Biochemist: A lone cysteine lies in the binding site of this target, the C-terminal domain of a glutathione S-transferase from Duganella sp. CF517.

The target sequence is: MVPVLELDDGTFISECVAITEYLDNLDGNPILTGSTPREKAVIHMMQKRADDQLIDAIGNWFHHATPGLGPVLEAYKSPEWAHRKEWGERQFAKFQRGLDYFNGVLGTQPYIAGERFSMADITAYGALLHAAAAGVGIPDELTALASWHARISERPSVKQRSGQH

The starting 69-residue minibinder is: MKIRLHFDDGADPDVSYVVDLDLPYPDAREVAALLTILQESGLVGAVLERVRRANPDPDPPIRVIRRRR

Co-folded model of the target and the binder:
């Protein structure tokens, strides 16, 4: 089940991007999802690339090529799933190519979608949190990505500081 | 801004969580975006830890729901 936002009137909104769009646009001054059609398009494009190349890739590797989170892996023990382990290992290679891709992007701009922090950065960062939890770090040679990761890690929303100021 | 989010446990299909956040609006949207991405990645423990840190005095910020099969 994907995360669900519950509104006061009992409406449920699912999908990370939809939830973010709703919350980011409540006051008409979005800071994560773009203000102009061009900004919105670039942010959504880069968020989708991060979702496909990083989030899905690391997640698929974790769930199909590693012992993972217990009950999720019950099917992993059956003979019919043996080939999924190999597919999961190919997902790790996809993840590595994704890191290379985004390292290249971050060599020419400060954030995943351009000059400003956006939900594309949150998506890529979340994938790196997943990778780190599974013991996978950022390769030392990917210096732009590592520098970006350090900068994002210092944001209040990421540092997990309680309250305001 | 008060935000109510629903998460699945990921490992136990009978367990889910209702999470309440009460954060200033600008901060709330970045926090919520990160939490939903972490849940999508299957990191429910990280979600719960971050919720507890964001709401140090909640009543209670995380409610555990267990469904019968």
């Amino acid at each position: 089940m994907v995360p669900v936002l519950e509104l006061d009137d009992g409406t449920f909104i699912s999908e990370c991007v939809a939830i973010t769009e709703y919350l980011d646009n409540l006051d008409g001054n979005p800071i994560l999802t773009g203000s102009t059609p061009r900004e919105k398009a670039v942010i959504h494009m880069m968020q989708k690339r991060a979702d496909d190349q990083l989030i899905d890739a690391i997640g698929n590797w974790f769930h199909h090529a590693t012992p993972g989170l217990g009950p999720v892996l019950e099917a992993y023990k059956s003979p019919e799933w043996a080939h999924r382990k190999e597919w999961g290992e190919r997902q790790f290679a996809k993840f590595q190519r994704g890191l290379d891709y985004f390292n290249g992007v971050l060599g020419t701009q400060p954030y995943i979608a351009g000059e400003r922090f956006s939900m594309a950065d949150i998506t890529a960062y979340g994938a790196l949190l997943h990778a780190a939890a599974a013991g996978v770090g950022i390769p030392d040679e990917l210096t732009a990505l590592a520098s970006w990761h350090a900068r994002i890690s210092e944001r209040p929303s990421v540092k997990q500081r309680s309250g305001q100021h | 801004m008060k935000i109510r989010l629903h998460f699945d446990d990921g490992a136990d299909p009978d367990v889910s969580y209702v999470v309440d956040l009460d954060l200033p609006y600008p901060d709330a949207r970045e926090v919520a975006a990160l939490l939903t991405i972490l849940q999508e990645s299957g990191l429910v423990g990280a979600v719960l830890e971050r919720v507890r840190r964001a709401n140090p005095d909640p009543d209670p910020p995380i409610r555990v729901i267990r469904r019968r099969r």

How do they fit together?

Structural biologist: The binder's first helix lies across that cysteine, C16, and neighbouring target helices, while its first strand pairs with target V4 and E6. Every structure and binding outcome here is computed by a model, not measured.

Biochemist: What does R29E/E30L do in the first helix?

Structural biologist: Computed binding goes down sharply. Binder R29 forms a salt bridge with target D24, and binder E30 one with target R155. In the variant the binder sits differently: E29 takes over target R155 and S157, and L30 hardly reaches the surface. The original pair of charges probably helps position the helix.

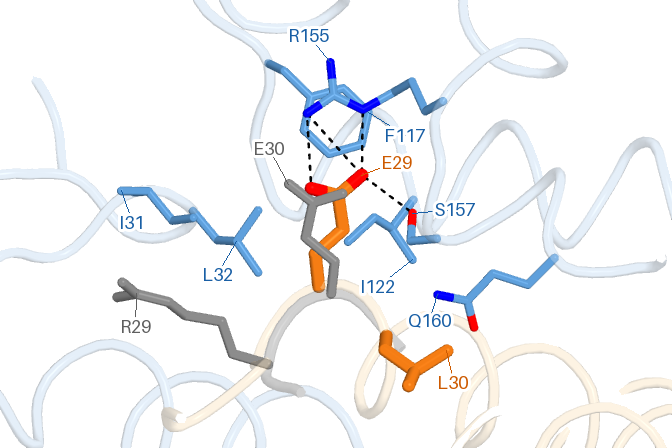
R29E/E30L near target I31, R155 and S157, with old side chains gray, new ones orange and target residues blue. Only one of the repeated predictions is pictured each time, with dashes for its possible hydrogen bonds; a bond that most other predictions lack is treated as absent in the text.

Biochemist: And V31I/L35F/I37V, in the same helix?

Structural biologist: It ranks better and becomes the template, the design that further changes build on. Position 31 still meets target S157, and 37 still meets target C16 and T123. L35 has no steady partner, whereas F35 rests against target R161. An aromatic ring can stack on arginine, a plausible gain, but the three changes aren't tested separately.

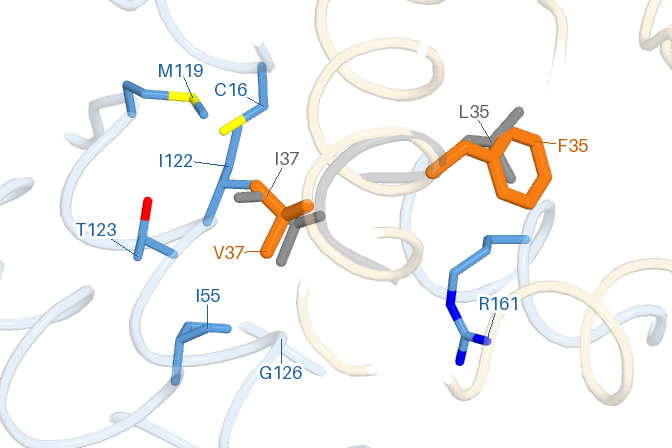
I37V and L35F with target C16, T123 and R161.

Biochemist: How does Y25L/Q39D fare?

Structural biologist: Predicted binding is weaker. Y25, early in the first helix, hydrogen-bonds to the backbone of target L23, D24 and L26, while leucine only grazes target D27. At the helix's other end, D39 keeps target P3 but loses V2. Either change could be responsible.

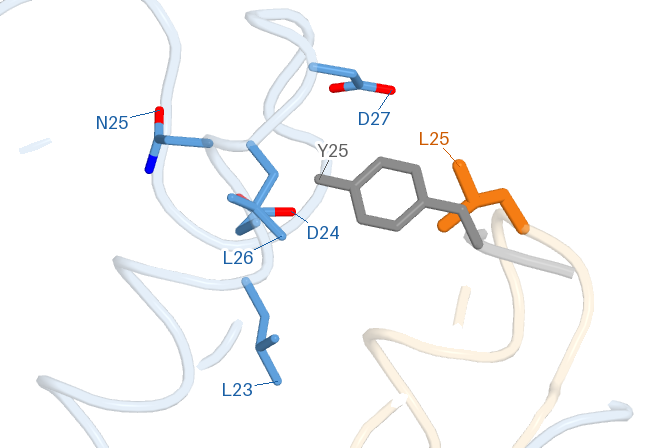
Y25L beside target L23, D24, L26 and D27.

Biochemist: What about F7W/A11H/I62E?

Structural biologist: That ranks far worse. In the first strand, the larger W7 gives up F7's contact with target P3. Loop residue 11 loosens from target L69, and third-strand residue 62 leaves target Q160. The whole binder shifts too, so the cause is hard to localize.

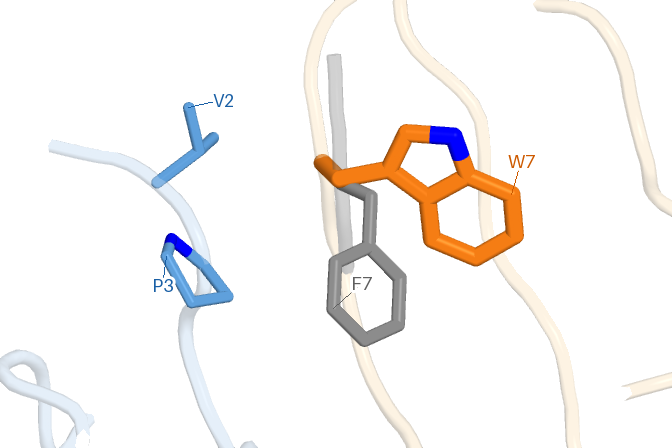
F7W with target V2 and P3.

Biochemist: And A11T/E30D/L43Y?

Structural biologist: By the model, it is much less likely to bind. The two loop positions keep their partners, target L69 for T11 and target H130 and A133 for Y43. D30 still hydrogen-bonds to target S157 but loses the R155 salt bridge and the F117 contact. Aspartate has glutamate's charge with one carbon less, so reach may be the problem.

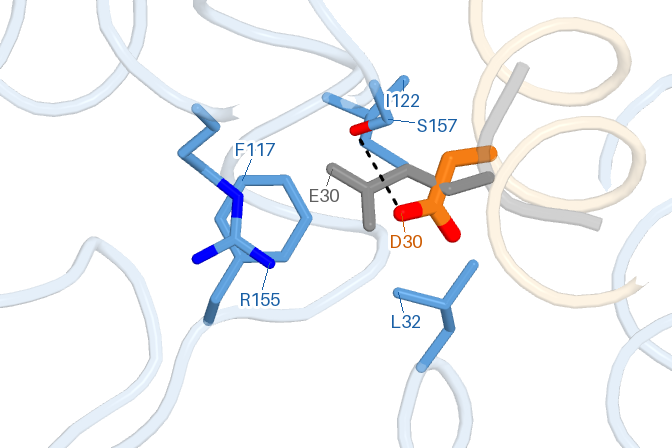
E30D among target F117, R155 and S157.

Biochemist: What happens with T36N/V37P/E40Q?

Structural biologist: Computed binding falls steeply, and the model can't place the binder with confidence. In the template, T36 fits against target P3, C16 and I19, and V37 against target C16 and T123. Proline could disrupt the helix there, and asparagine may suit that nonpolar patch poorly. Any benefit of removing E40's charge near target E15 and D51 is hidden.

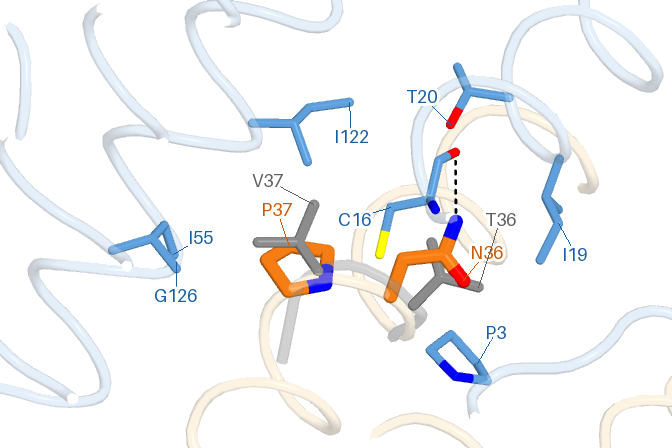
V37P and T36N near target P3, C16 and I19.

Biochemist: How about I3L/A54L?

Structural biologist: It ranks much worse. In the first strand, L3 touches target L23 just as I3 does, and position 54, in the second helix, has no lasting target contact either way. Binder Y25 loses a hydrogen bond to target D24, and binder L43 leaves target A133, but the contacts don't clearly explain so large a drop.

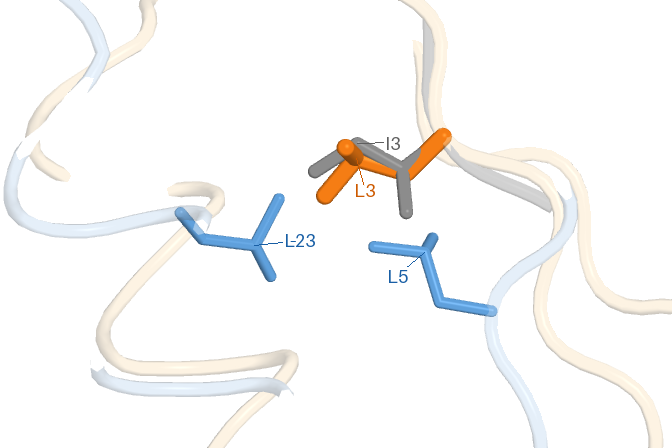
I3L beside target L5 and L23.

Biochemist: And I3D/P26I/V51I?

Structural biologist: Computed binding goes down. I26 makes firmer contact with target I31, and binder position 51 stays peripheral. D3, however, trades target L23 for L7 and lies near target D8. Replacing a hydrophobic side chain with an acid beside another acid plausibly outweighs any gain.

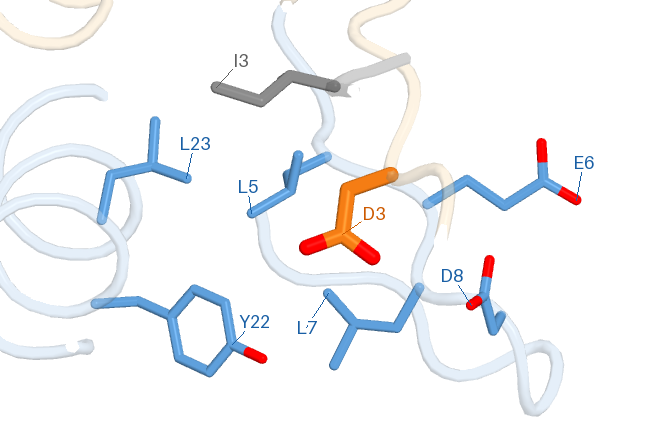
I3D with target L7, D8 and L23.

Biochemist: What does R4A/L43H give?

Structural biologist: Much weaker predicted binding. R4 lies against target E6 and pairs with its backbone, whereas A4 only brushes that strand. H43 keeps target H130 and swaps A133 for F62. Looser strand pairing may contribute, as may the more polar loop residue.

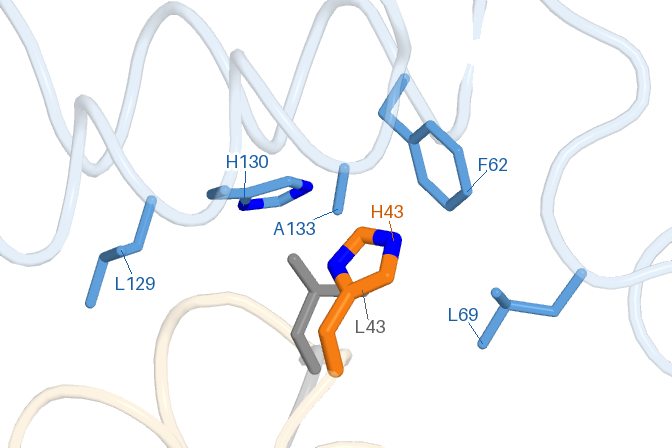
L43H near target F62, H130 and A133.

Biochemist: And P13W/V37M?

Structural biologist: The variant ranks far worse, with no reliable placement on the target. P13 is in a loop without steady target contacts, while V37 sits on target C16 and T123. Methionine may be too long there, or losing the proline may unsettle the binder's fold.

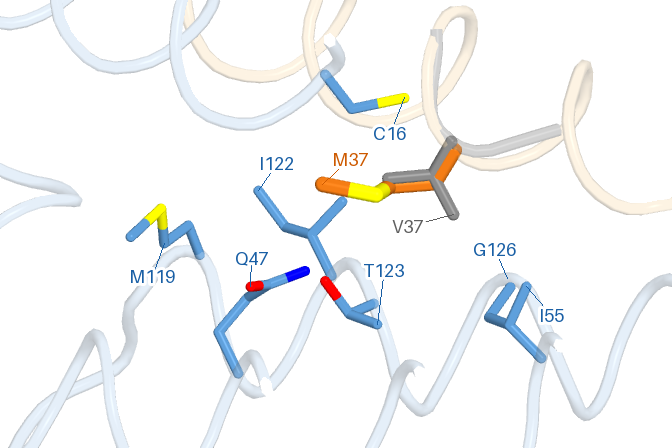
V37M among target C16, I122 and T123.

Biochemist: How does A32G/S41P/R50Y compare?

Structural biologist: It is far less likely to bind, by the model. Y50, in the second helix, gains packing and a hydrogen bond with target R161. But P41 loses S41's backbone hydrogen bond to target H130, and binder V37 leaves target C16. Position 32 only skims target L23 either way, though glycine tends to destabilize helices. The backbone effects may dominate.

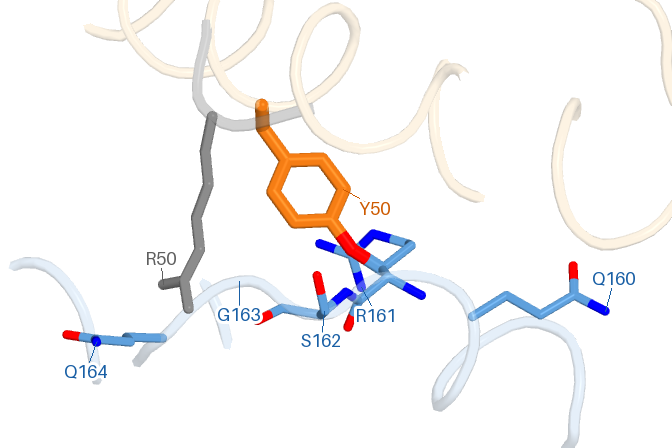
R50Y with target Q160, R161 and S162.

Biochemist: What about Y25L/T36A?

Structural biologist: Predicted binding is much weaker, and the binder's position becomes uncertain. The earlier variant containing Y25L suffers less, which casts suspicion on T36A without isolating it. Alanine would fill less of the space between target P3, C16 and I19.

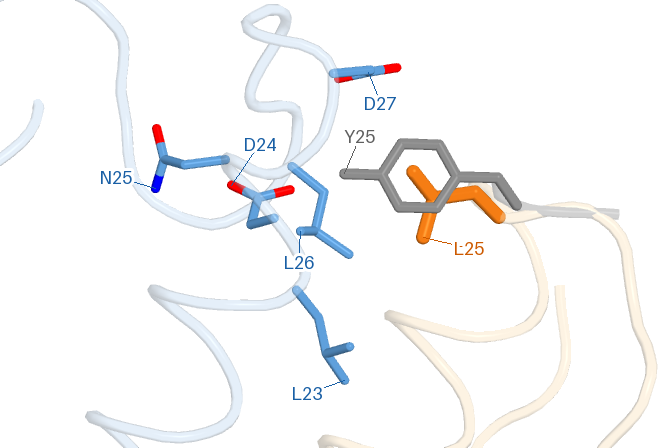
Y25L alongside target residues L23 to D27.

Biochemist: And D12L/Y25H?

Structural biologist: It ranks about the same, so the template stays. Loop position 12 has no steady partner before or after, and H25 loses all of tyrosine's contacts. Meanwhile, the binder's first strand gains contacts with target V4, L5 and I19, which may compensate. Y25's hydrogen bonds appear dispensable in this setting.

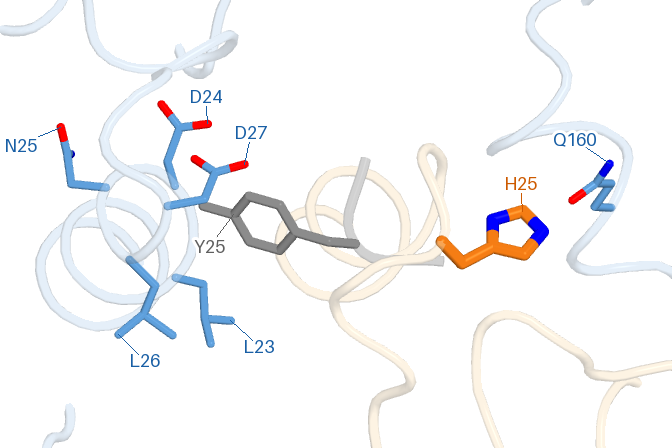
Y25H near target L23, D24 and L26.

Biochemist: What of Y25H/A33H/I62N?

Structural biologist: Computed binding drops a long way. A33 tucks against target T20 and I122. H33 reaches further, hydrogen-bonding to target T20, Q47, T123 and the M119 backbone, but the binder shifts, and H25 and N62 lack steady contacts. Since Y25H can be tolerated, I suspect crowding at 33 or the loss of I62's contact with target Q160. Extra hydrogen bonds needn't mean a better fit.

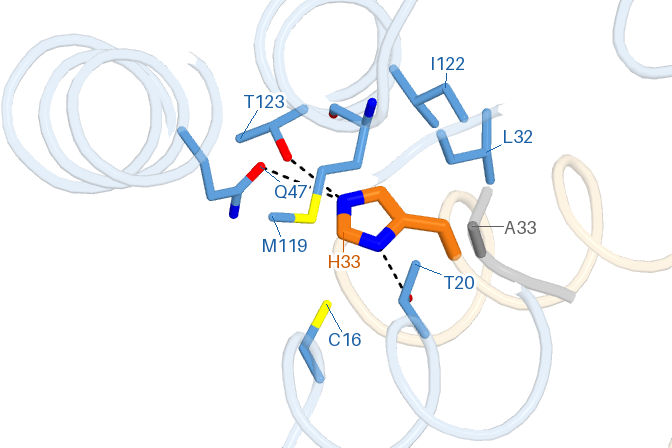
A33H among target T20, Q47, M119 and T123.

Biochemist: And H6Y/Q39Y?

Structural biologist: That ranks far worse. Y6 preserves the first strand's hydrogen bonds to target V4 and E6 and adds contact with target F12. Y39 meets target V2 and P3, as glutamine does. The contacts offer no clear explanation.

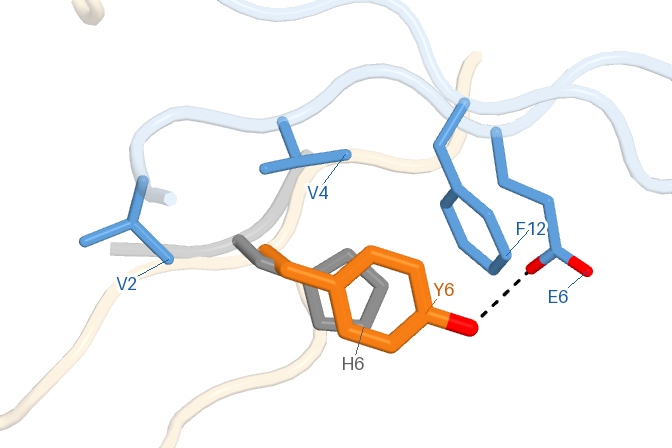
H6Y with target V4, E6 and F12.

Biochemist: How does H6W/L34E do?

Structural biologist: The model finds it much less likely to bind and gives no dependable arrangement. L34 lies against target I122, V158 and R161, so glutamate would bring a charge to a largely hydrophobic spot. Tryptophan might also disturb the strand pairing at target V4.

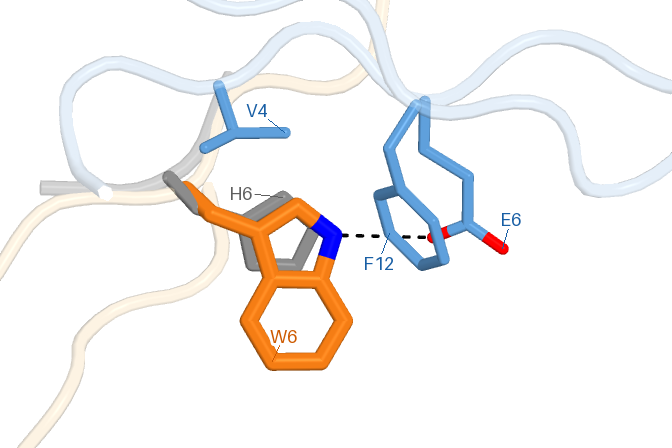
H6W beside target V4, E6 and F12.

Biochemist: What about E40D/V47E?

Structural biologist: Computed binding goes up, and this becomes the template. E40 lies near two target acids, E15 and D51. The shorter D40 is near only D51 and rests on target I55. In the second helix, position 47 goes from grazing target R161 to grazing L129 and A133. Binder R29 adds a salt bridge to target D27, though binder V37 leaves target C16 and T123. Reduced repulsion is a reasonable guess, but either change could matter.

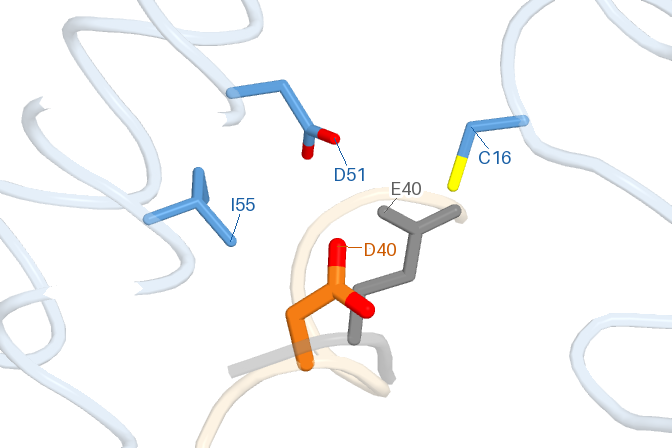
E40D with target C16, D51 and I55.

Biochemist: And D8N/R50L?

Structural biologist: Predicted binding is far weaker than the new template's. N8, in the first strand, keeps D8's contact with target V2. L50 loses arginine's hydrogen bond to the target S162 backbone, and binder L34 loses its backbone hydrogen bond to target R161. A looser hold on this end of the target may be the cost.

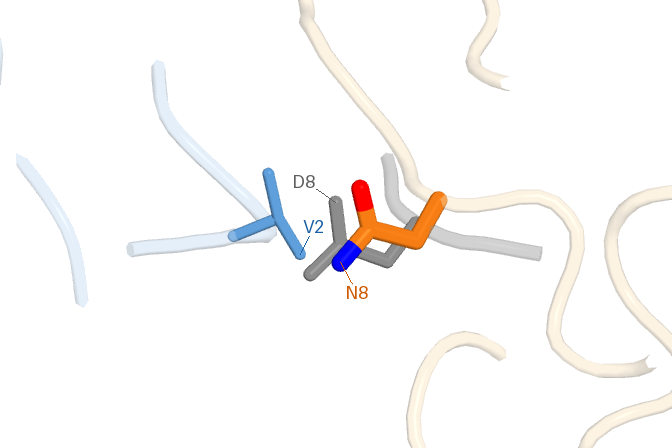
D8N next to target V2.

Biochemist: What does R4D/F7Y do?

Structural biologist: It ranks much worse. Y7 still meets target P3. D4 keeps the backbone pairing with target E6 but no longer packs against it, and binder D40 leaves target I55. Both replacements of R4 lose the E6 packing, suggesting that the side chain matters, though neither is tested alone.

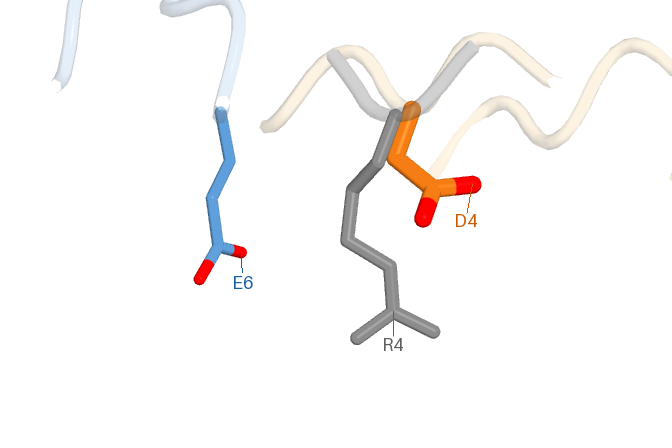
R4D beside target E6.

Biochemist: Which design comes out best overall?

Structural biologist: The one carrying V31I/L35F/I37V and E40D/V47E. It ranks far better than the start, and its predicted interface is confident.

Its sequence is: MKIRLHFDDGADPDVSYVVDLDLPYPDAREIAALFTVLQDSGLVGAELERVRRANPDPDPPIRVIRRRR

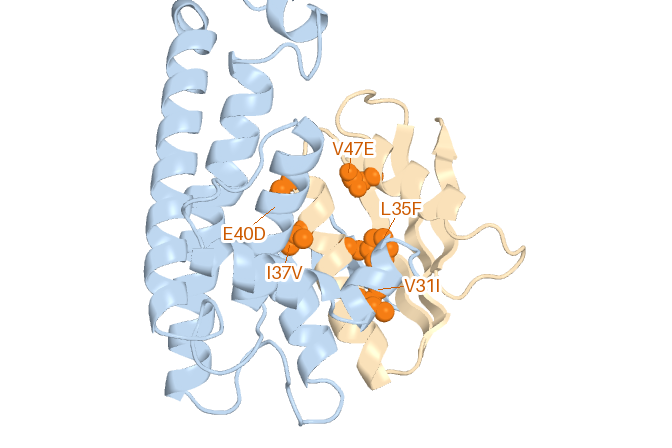
The whole final complex, with the target pale blue, the binder pale orange and side chains that differ from the start as orange spheres.

Biochemist: So what does this target want from a binder?

Structural biologist: The predictions favor a paired strand and a closely fitted helix, though preferences at single positions are inferred from grouped changes. In the strand, binder R4 and H6 pair with target E6 and V4, while hydrophobic I3, L5 and F7 cover target L23, L5 and P3.

In the helix, they favor arginine at 29 for target D24 and D27, and glutamate at 30 to reach target R155. The middle takes compact side chains at 33, 36 and 37, leucine at 34 against target I122 and V158, and an aromatic at 35 beside target R161. Beyond that, they favor the shorter acid at 40, serine at 41 against target H130, leucine at 43 by target F62 and A133, and arginine at 50 for the target S162 backbone.

Avoid proline or glycine in or just after the first helix, extra bulk at 6, 7, 33 or 37, acids at 3, 4 or 34, and rearranging the charges at 29 and 30.